# Side-chain replacements in a nanobody against a Cuniculiplasma DUF5611 protein

The chosen site on this DUF5611 domain-containing protein from Cuniculiplasma posed a mixed chemical problem. A binder had to cover exposed nonpolar side chains on a helix while accommodating the acidic and basic groups around them.

Target sequence: MREYPVKKGYKTDVSTVMEKVGKFAKDAKANGEIITFTLPGLKKVDVECGKKNLFISTETDETYKEPMNSIKIFNNLLLELTGFDSKERKKRFSKL

Starting nanobody: EVQLVESGGGLVQAGGSLRLSCVASGITISDDAMAWYRQPPGNERDWVATIWPRATYYADSVKGRFTVSRDNAKNTLYLQMNSLEPEDTATYYCWDVDDDIWGQGTLVTVSS

A model of the two together, with the target as the first chain:
């Protein structure tokens, strides 16, 4: 799982995250603090709701024919859940 | 500051091989969705291959001939191109999909 910091003012409780995931996936299911669903080209996405962060893992479908679409959808989900895009995450939380 | 720089292009005969490199500086690409695109002369950019994060994807026209890979220690994306055909003639670009950063391209010319 990869840890994703969440922007100040964004909530990480299961109920809030589940509602946001529901904008992207209709098959989302919560088991405790973990929300599991699929997206186009991703046969499994797990979102673990931490106290201040989210922990996310994916299982890709290498046979899916539109991986650029899958990447776009996943990045839009991350932005919705965390409030940060990839550039912001690298600027704030990565080192080179 | 942030740059993707492609290299390894050149002139090659049909049936030959080339290995393209895309070196990233100012960012790390090790966990990013990365792609190769190509622009044939007088045409639009076409998708070639994607790596995300470890899964690889290919356009039907290059499947079995091209291999995308990366070396995290060198912050570098690769495209191994085998069994090259004249139709593979294009400028090849790497793209950091997550950060929306393009390289300037490297020209591959495949002669018959």
């Amino acid at each position: 799982m990869r840890e994703y910091p969440v922007k100040k003012g964004y909530k990480t409780d299961v109920s809030t995250v589940m509602e946001k995931v529901g904008k992207f996936a209709k098959d989302a299911k919560a088991n405790g603090e973990i929300i599991t669903f699929t997206l186009p080209g991703l046969k499994k996405v797990d979102v673990e709701c931490g106290k201040k962060n989210l922990f996310i893992s994916t299982e890709t479908d290498e046979t899916y024919k539109e991986p650029m679409n899958s990447i776009k959808i996943f990045n839009n989900l991350l932005l919705e859940l965390t409030g940060f895009d990839s550039k912001e995450r690298k600027k704030r939380f990565s080192k080179l | 500051e942030v740059q993707l720089v492609e290299s390894g292009g050149g002139l090659v005969q049909a049936g030959g091989s080339l290995r393209l490199s895309c070196v990233a500086s100012g960012i790390t690409i090790s966990d990013d969705a990365m792609a190769w695109y190509r622009q044939p002369p007088g045409n639009e950019r076409d998708w070639v291959a994607t790596i995300w994060p470890r899964a690889t994807y290919y356009a039907d026209s290059v499947k079995g001939r091209f291999t995308v890979s990366r070396d995290n220690a060198k912050n570098t994306l690769y495209l191994q191109m085998n069994s090259l055909e004249p139709e593979d003639t294009a400028t090849y670009y790497c793209w950091d999909v997550d950060d929306d950063i393009w390289g300037q391209g490297t020209l591959v010319t495949v002669s018959s």

All structures and outcomes described here were computed from models of the interface, not measured. Residues are numbered sequentially along each chain, without an antibody numbering scheme. Each variant was built on and compared with the working design, the best one found up to that point.

## V97M

Replacing V97 in CDR3 with methionine was predicted to be very harmful. The valine had rested against target M68 and I71, whereas the variant could not be placed reliably on the target. A longer side chain may not have fitted so close to the helix.

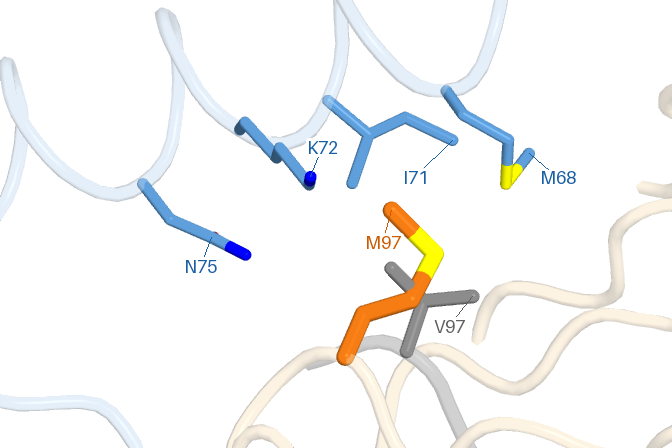
V97M beside target M68, I71, K72 and N75, with the old side chain in gray, the new one in orange and target residues in blue. These views use one predicted model apiece and draw its polar contacts as dashes; only those that persist from model to model count as bonds in the text.

## V97I

With isoleucine at the same position, predicted binding was also much weaker, and no dependable complex emerged. Isoleucine keeps valine's branching and adds only one carbon, which suggested very little spare room beside target M68 and I71.

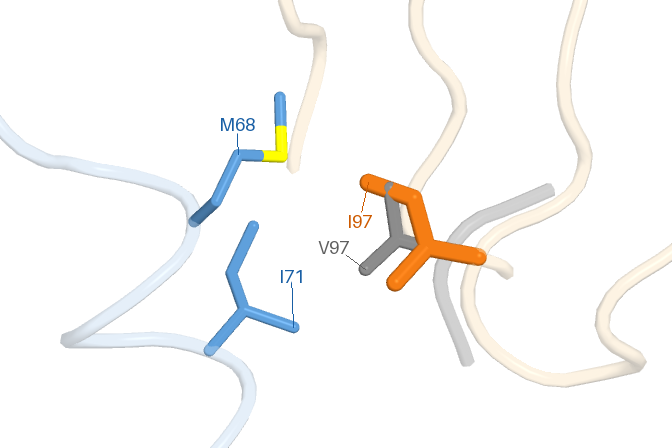
V97I beside target M68 and I71.

## A33S and Y57S

Together, A33S in CDR1 and Y57S in CDR2 were predicted to diminish binding sharply. Binder A33 had touched target I71, and the tyrosine had lain against target E62 and P67. The variant had no settled position, perhaps because serines offer less nonpolar surface, but the two effects could not be separated.

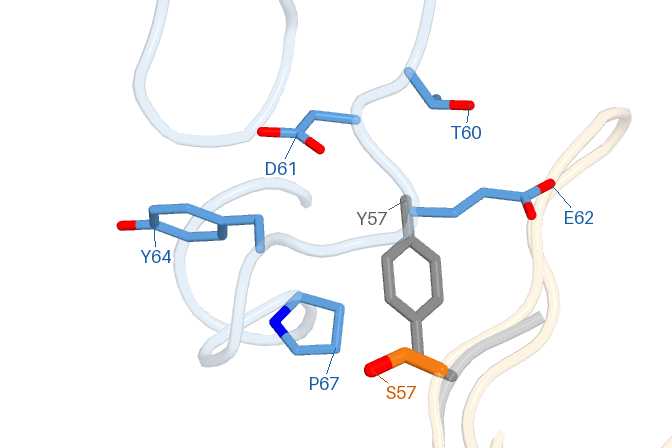
Y57S overlaid on the earlier design's pose, near target T60, E62 and P67.

## G26A and A55L

The variant carrying G26A in CDR1 and A55L in CDR2 was predicted to bind far worse. Binder G26 had no persistent contact, while A55 had sat against target T60 and E62. Leucine may have crowded that spot, or losing glycine may have strained CDR1; the modelled complex was too uncertain to tell.

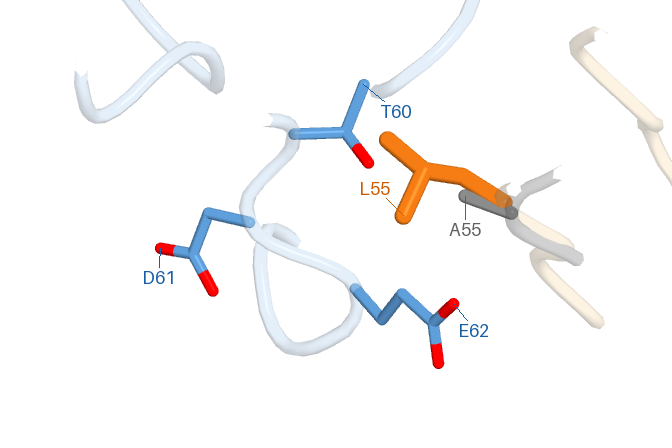
A55L overlaid on the earlier design's pose, near target T60, D61 and E62.

## G26F and D99Y

Pairing G26F with D99Y in CDR3 was predicted to be strongly harmful. Unlike G26, binder D99 had been closely engaged, with a hydrogen bond to target S86, a backbone hydrogen bond to target K87 and a salt bridge to target K90. Losing its charge was a plausible, though unisolated, reason why no reliable binding geometry remained.

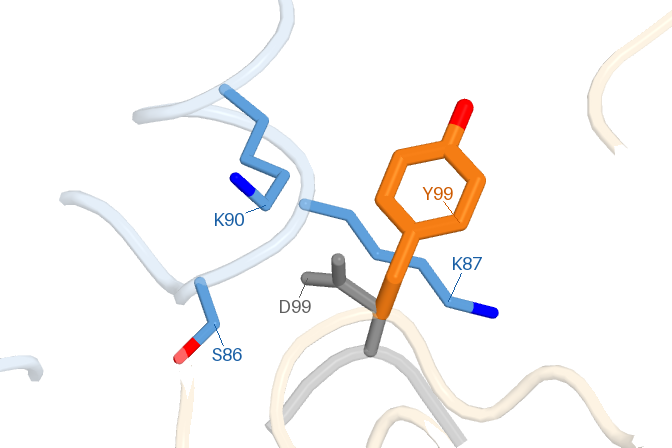
D99Y beside target S86, K87 and K90.

## D96R

Predicted binding was far weaker after D96R in CDR3. The aspartate had formed a salt bridge with target K90, and the variant's placement became uncertain. Arginine probably turned that attraction into repulsion.

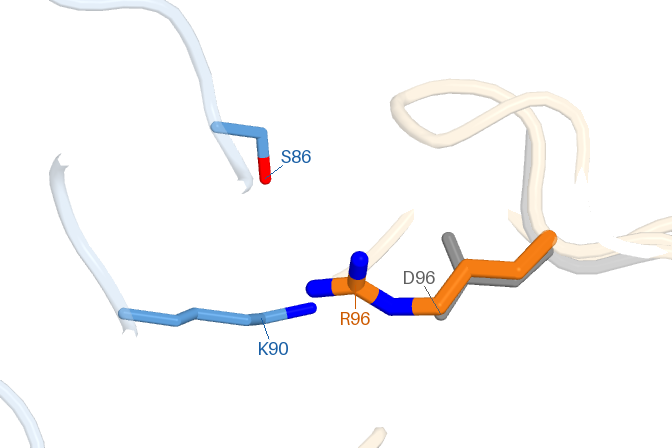
D96R overlaid on the earlier design's pose, near target S86 and K90.

## A35L

The CDR1 replacement A35L was predicted to diminish binding greatly. The alanine had met target M68, as had binder W47, T50, W95 and V97. No trustworthy arrangement was found with leucine, which may have overfilled the space that received the methionine.

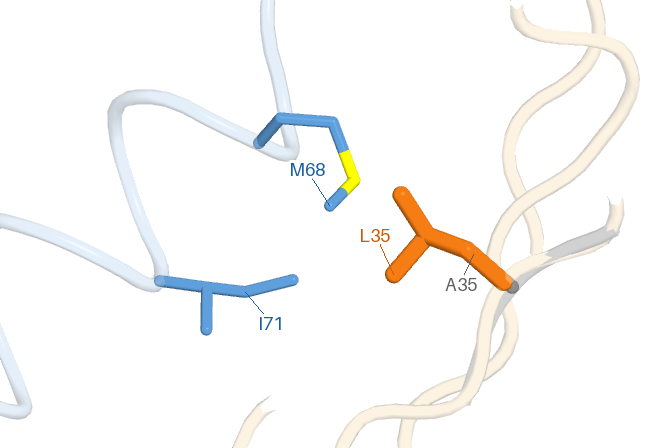
A35L overlaid on the earlier design's pose, near target M68 and I71.

## T28D and Y57K

With T28D in CDR1 and Y57K, the nanobody was predicted to bind much worse. Binder T28 had made a backbone hydrogen bond to target K90, and Y57 had covered target E62 and P67. Both new charges looked complementary to their neighbors, yet the complex was poorly defined. Loss of the aromatic ring was one possible cause.

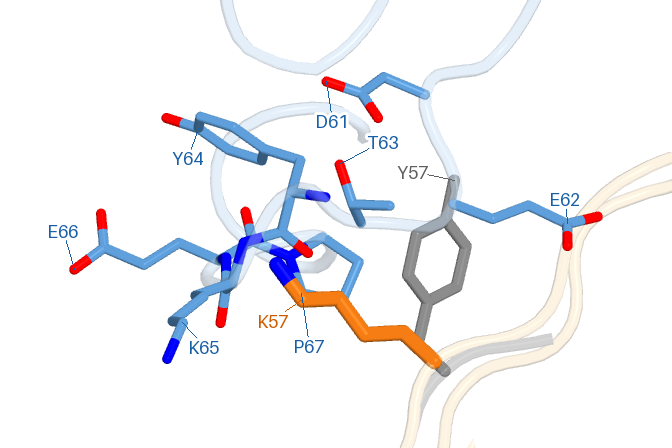
Y57K overlaid on the earlier design's pose, near target E62, Y64, K65 and P67.

## A33M and W52V

Combining A33M with W52V in CDR2 was predicted to be highly harmful. The tryptophan had spanned target L42, S70, I71 and F74, and the alanine had also met I71. The variant lacked a credible docking position. Valine probably covered too little of this patch, and methionine may have added crowding.

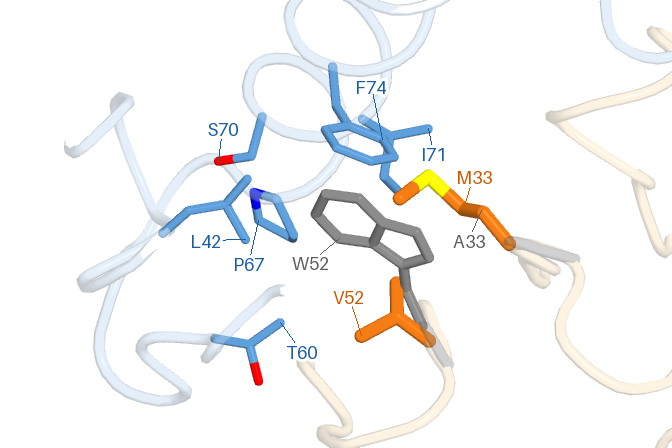
W52V and A33M overlaid on the earlier design's pose, near target L42, S70, I71 and F74.

## A55V

Predicted binding was weaker with A55V. Valine kept alanine's contacts with target T60 and E62, but binder D99 lost its hydrogen bond to target S86 and its packing against target K87. The added bulk in CDR2 may have shifted the nanobody enough to loosen CDR3.

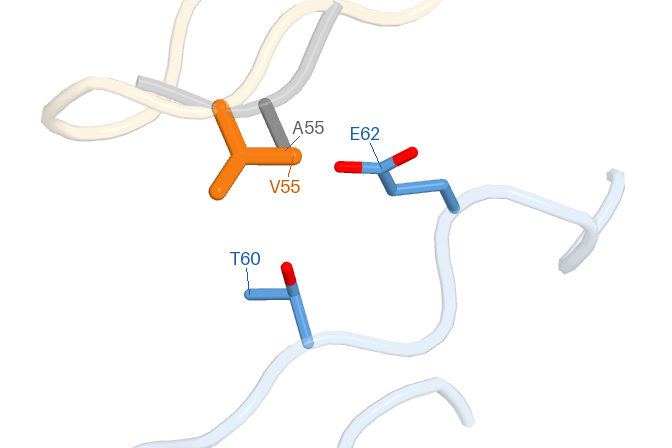
A55V beside target T60 and E62.

## S30A and R54K

Together, S30A in CDR1 and R54K in CDR2 were predicted to boost binding, and both entered the working design. Binder position 30 had no lasting target contact before or after. The arginine had only grazed target E62, and the lysine made no consistent contact, so the contacts did not explain the gain.

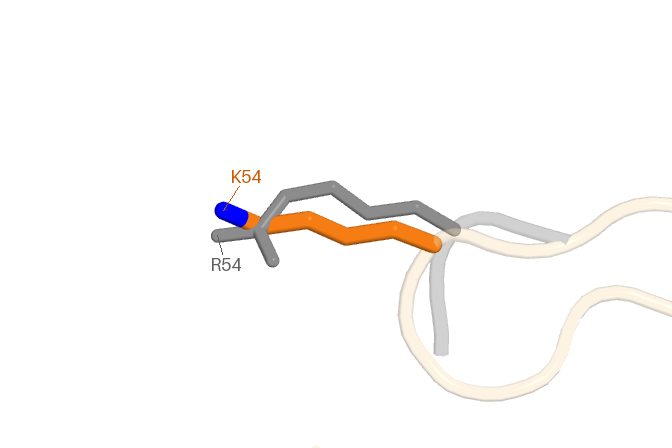
R54K, with no target residue close enough to be drawn.

## A55G

On the updated working design, A55G was predicted to be very harmful. It removed the methyl group that had faced target T60 and E62, and the nanobody no longer adopted a well-defined position. Lost packing or a more flexible CDR2 could have been responsible in this sequence context.

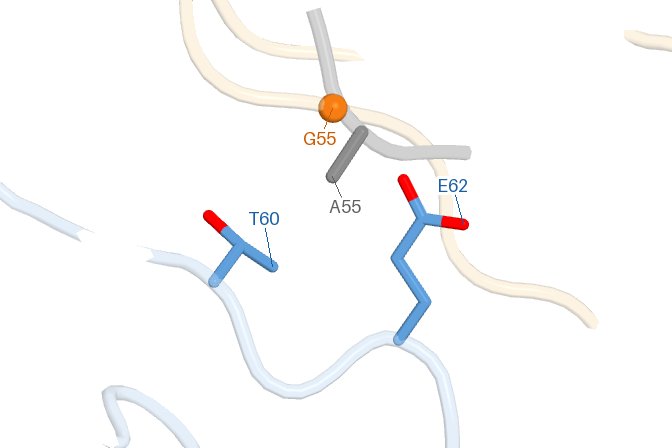
A55G beside target T60 and E62.

## Y57V and V97Y

The variant with Y57V and V97Y was predicted to bind far worse. It removed a ring from beside target E62 and P67 and introduced one beside target M68 and I71, leaving no reliable complex. Crowding at binder position 97 would fit the earlier variants, although either replacement could have contributed.

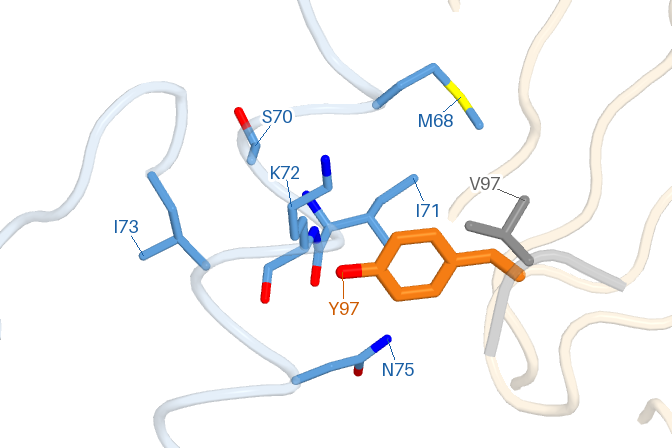
V97Y overlaid on the earlier design's pose, near target M68, I71, K72 and N75.

## Y57F

Y57F was predicted to be helpful and was carried forward. Phenylalanine preserved the contacts with target E62 and P67 and also reached target T60. The hydroxyl thus appeared dispensable, and its removal may have let the ring settle more closely.

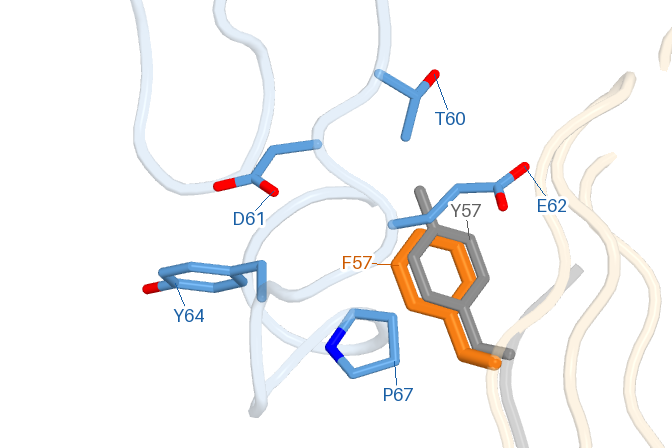
Y57F beside target T60, E62, Y64 and P67.

## P53L and A55G

Predicted binding was stronger with P53L and A55G in CDR2, and both joined the working design. Proline had made no stable contact, whereas leucine lay against target T58, T60 and F74. Glycine only brushed target T60 and E62, where alanine had packed.

Elsewhere, binder D31 gained a salt bridge to target R2, binder D32 packed against target K90, and binder T56 gained a backbone hydrogen bond to target E62. In exchange, binder D96 lost its salt bridge to target K90, and binder D99 lost its hydrogen bonds to target S86 and K87.

A55G alone had been predicted to be very harmful, so its effect seemed to depend on its neighbors, now including binder L53 and F57. Glycine may have let the loop adjust around the leucine, but P53L was never tested alone.

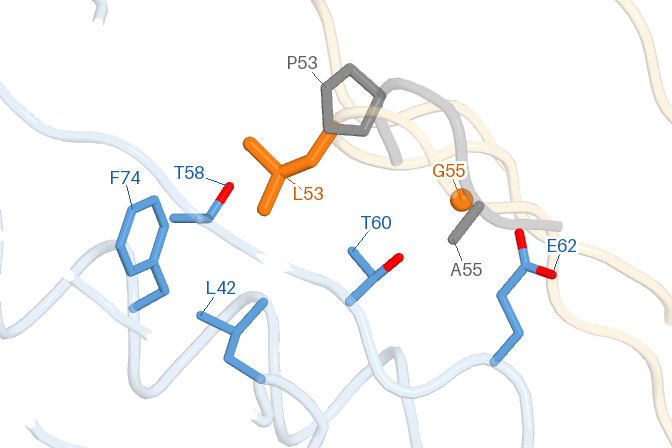
P53L and A55G beside target T58, T60, E62 and F74.

## T28Q and D98L

Combining T28Q with D98L in CDR3 was predicted to diminish binding greatly, and neither was kept. Binder position 28 lost its backbone hydrogen bond to target K90 and scarcely reached it. Leucine contacted target I71, N75 and S86 but lacked aspartate's hydrogen bond to N75.

Binder I27 and D96 gained packing and a salt bridge, respectively, with target K90, and binder V97 regained target I71. However, binder A35 lost target M68, and binder F57 lost target T60. The new contacts apparently did not make up for those surrendered, though neither replacement could be singled out.

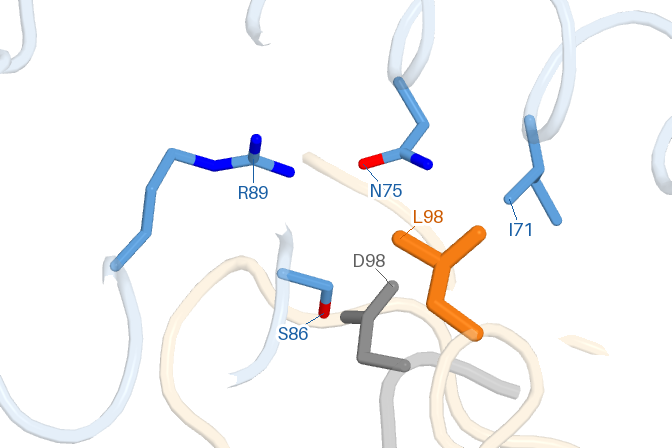
D98L beside target I71, N75, S86 and R89.

## The resulting design and the target's preferences

The best design carried S30A, P53L, R54K, A55G and Y57F, and was predicted to bind far better than the starting nanobody.

Final sequence: EVQLVESGGGLVQAGGSLRLSCVASGITIADDAMAWYRQPPGNERDWVATIWLKGTFYADSVKGRFTVSRDNAKNTLYLQMNSLEPEDTATYYCWDVDDDIWGQGTLVTVSS

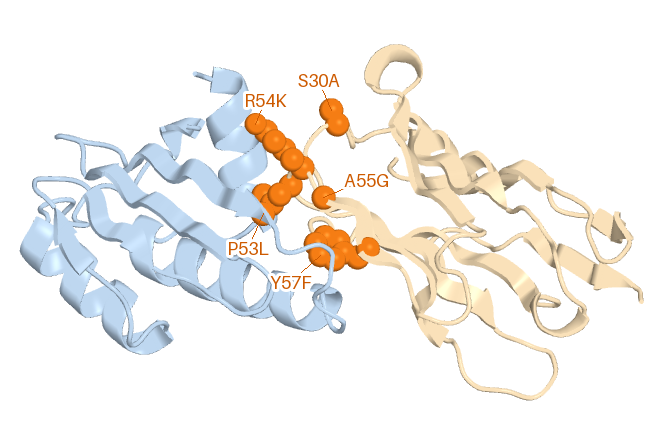
The whole final complex, with the target in pale blue, the binder in pale orange and side chains that differ from the start as orange spheres.

The predictions favored a closely fitted, largely nonpolar center. Binder A35, W47, T50, W95 and V97 surrounded target M68, while binder A33 and W52 covered target I71, with the tryptophan extending to target L42 and F74. In CDR2, they favored phenylalanine at 57 and leucine at 53 accompanied by glycine at 55.

Around this center, the favored design presented acidic side chains to the target's basic ones: binder D32 and D99 to target K90, binder D31 to target R2, and binder D60 to target K65. Hydrogen bonds linked binder T28, T56 and D98 to target K90, E62 and N75, respectively.

The predictions argued against enlarging binder A35 or V97, reversing the charge at 96, or placing valine at 55, and against glycine there without the accompanying CDR2 replacements. Paired replacements also suggested, less directly, keeping alanine at 33, aromatic rings at 52 and 57, threonine at 28, and aspartate at 98 and 99.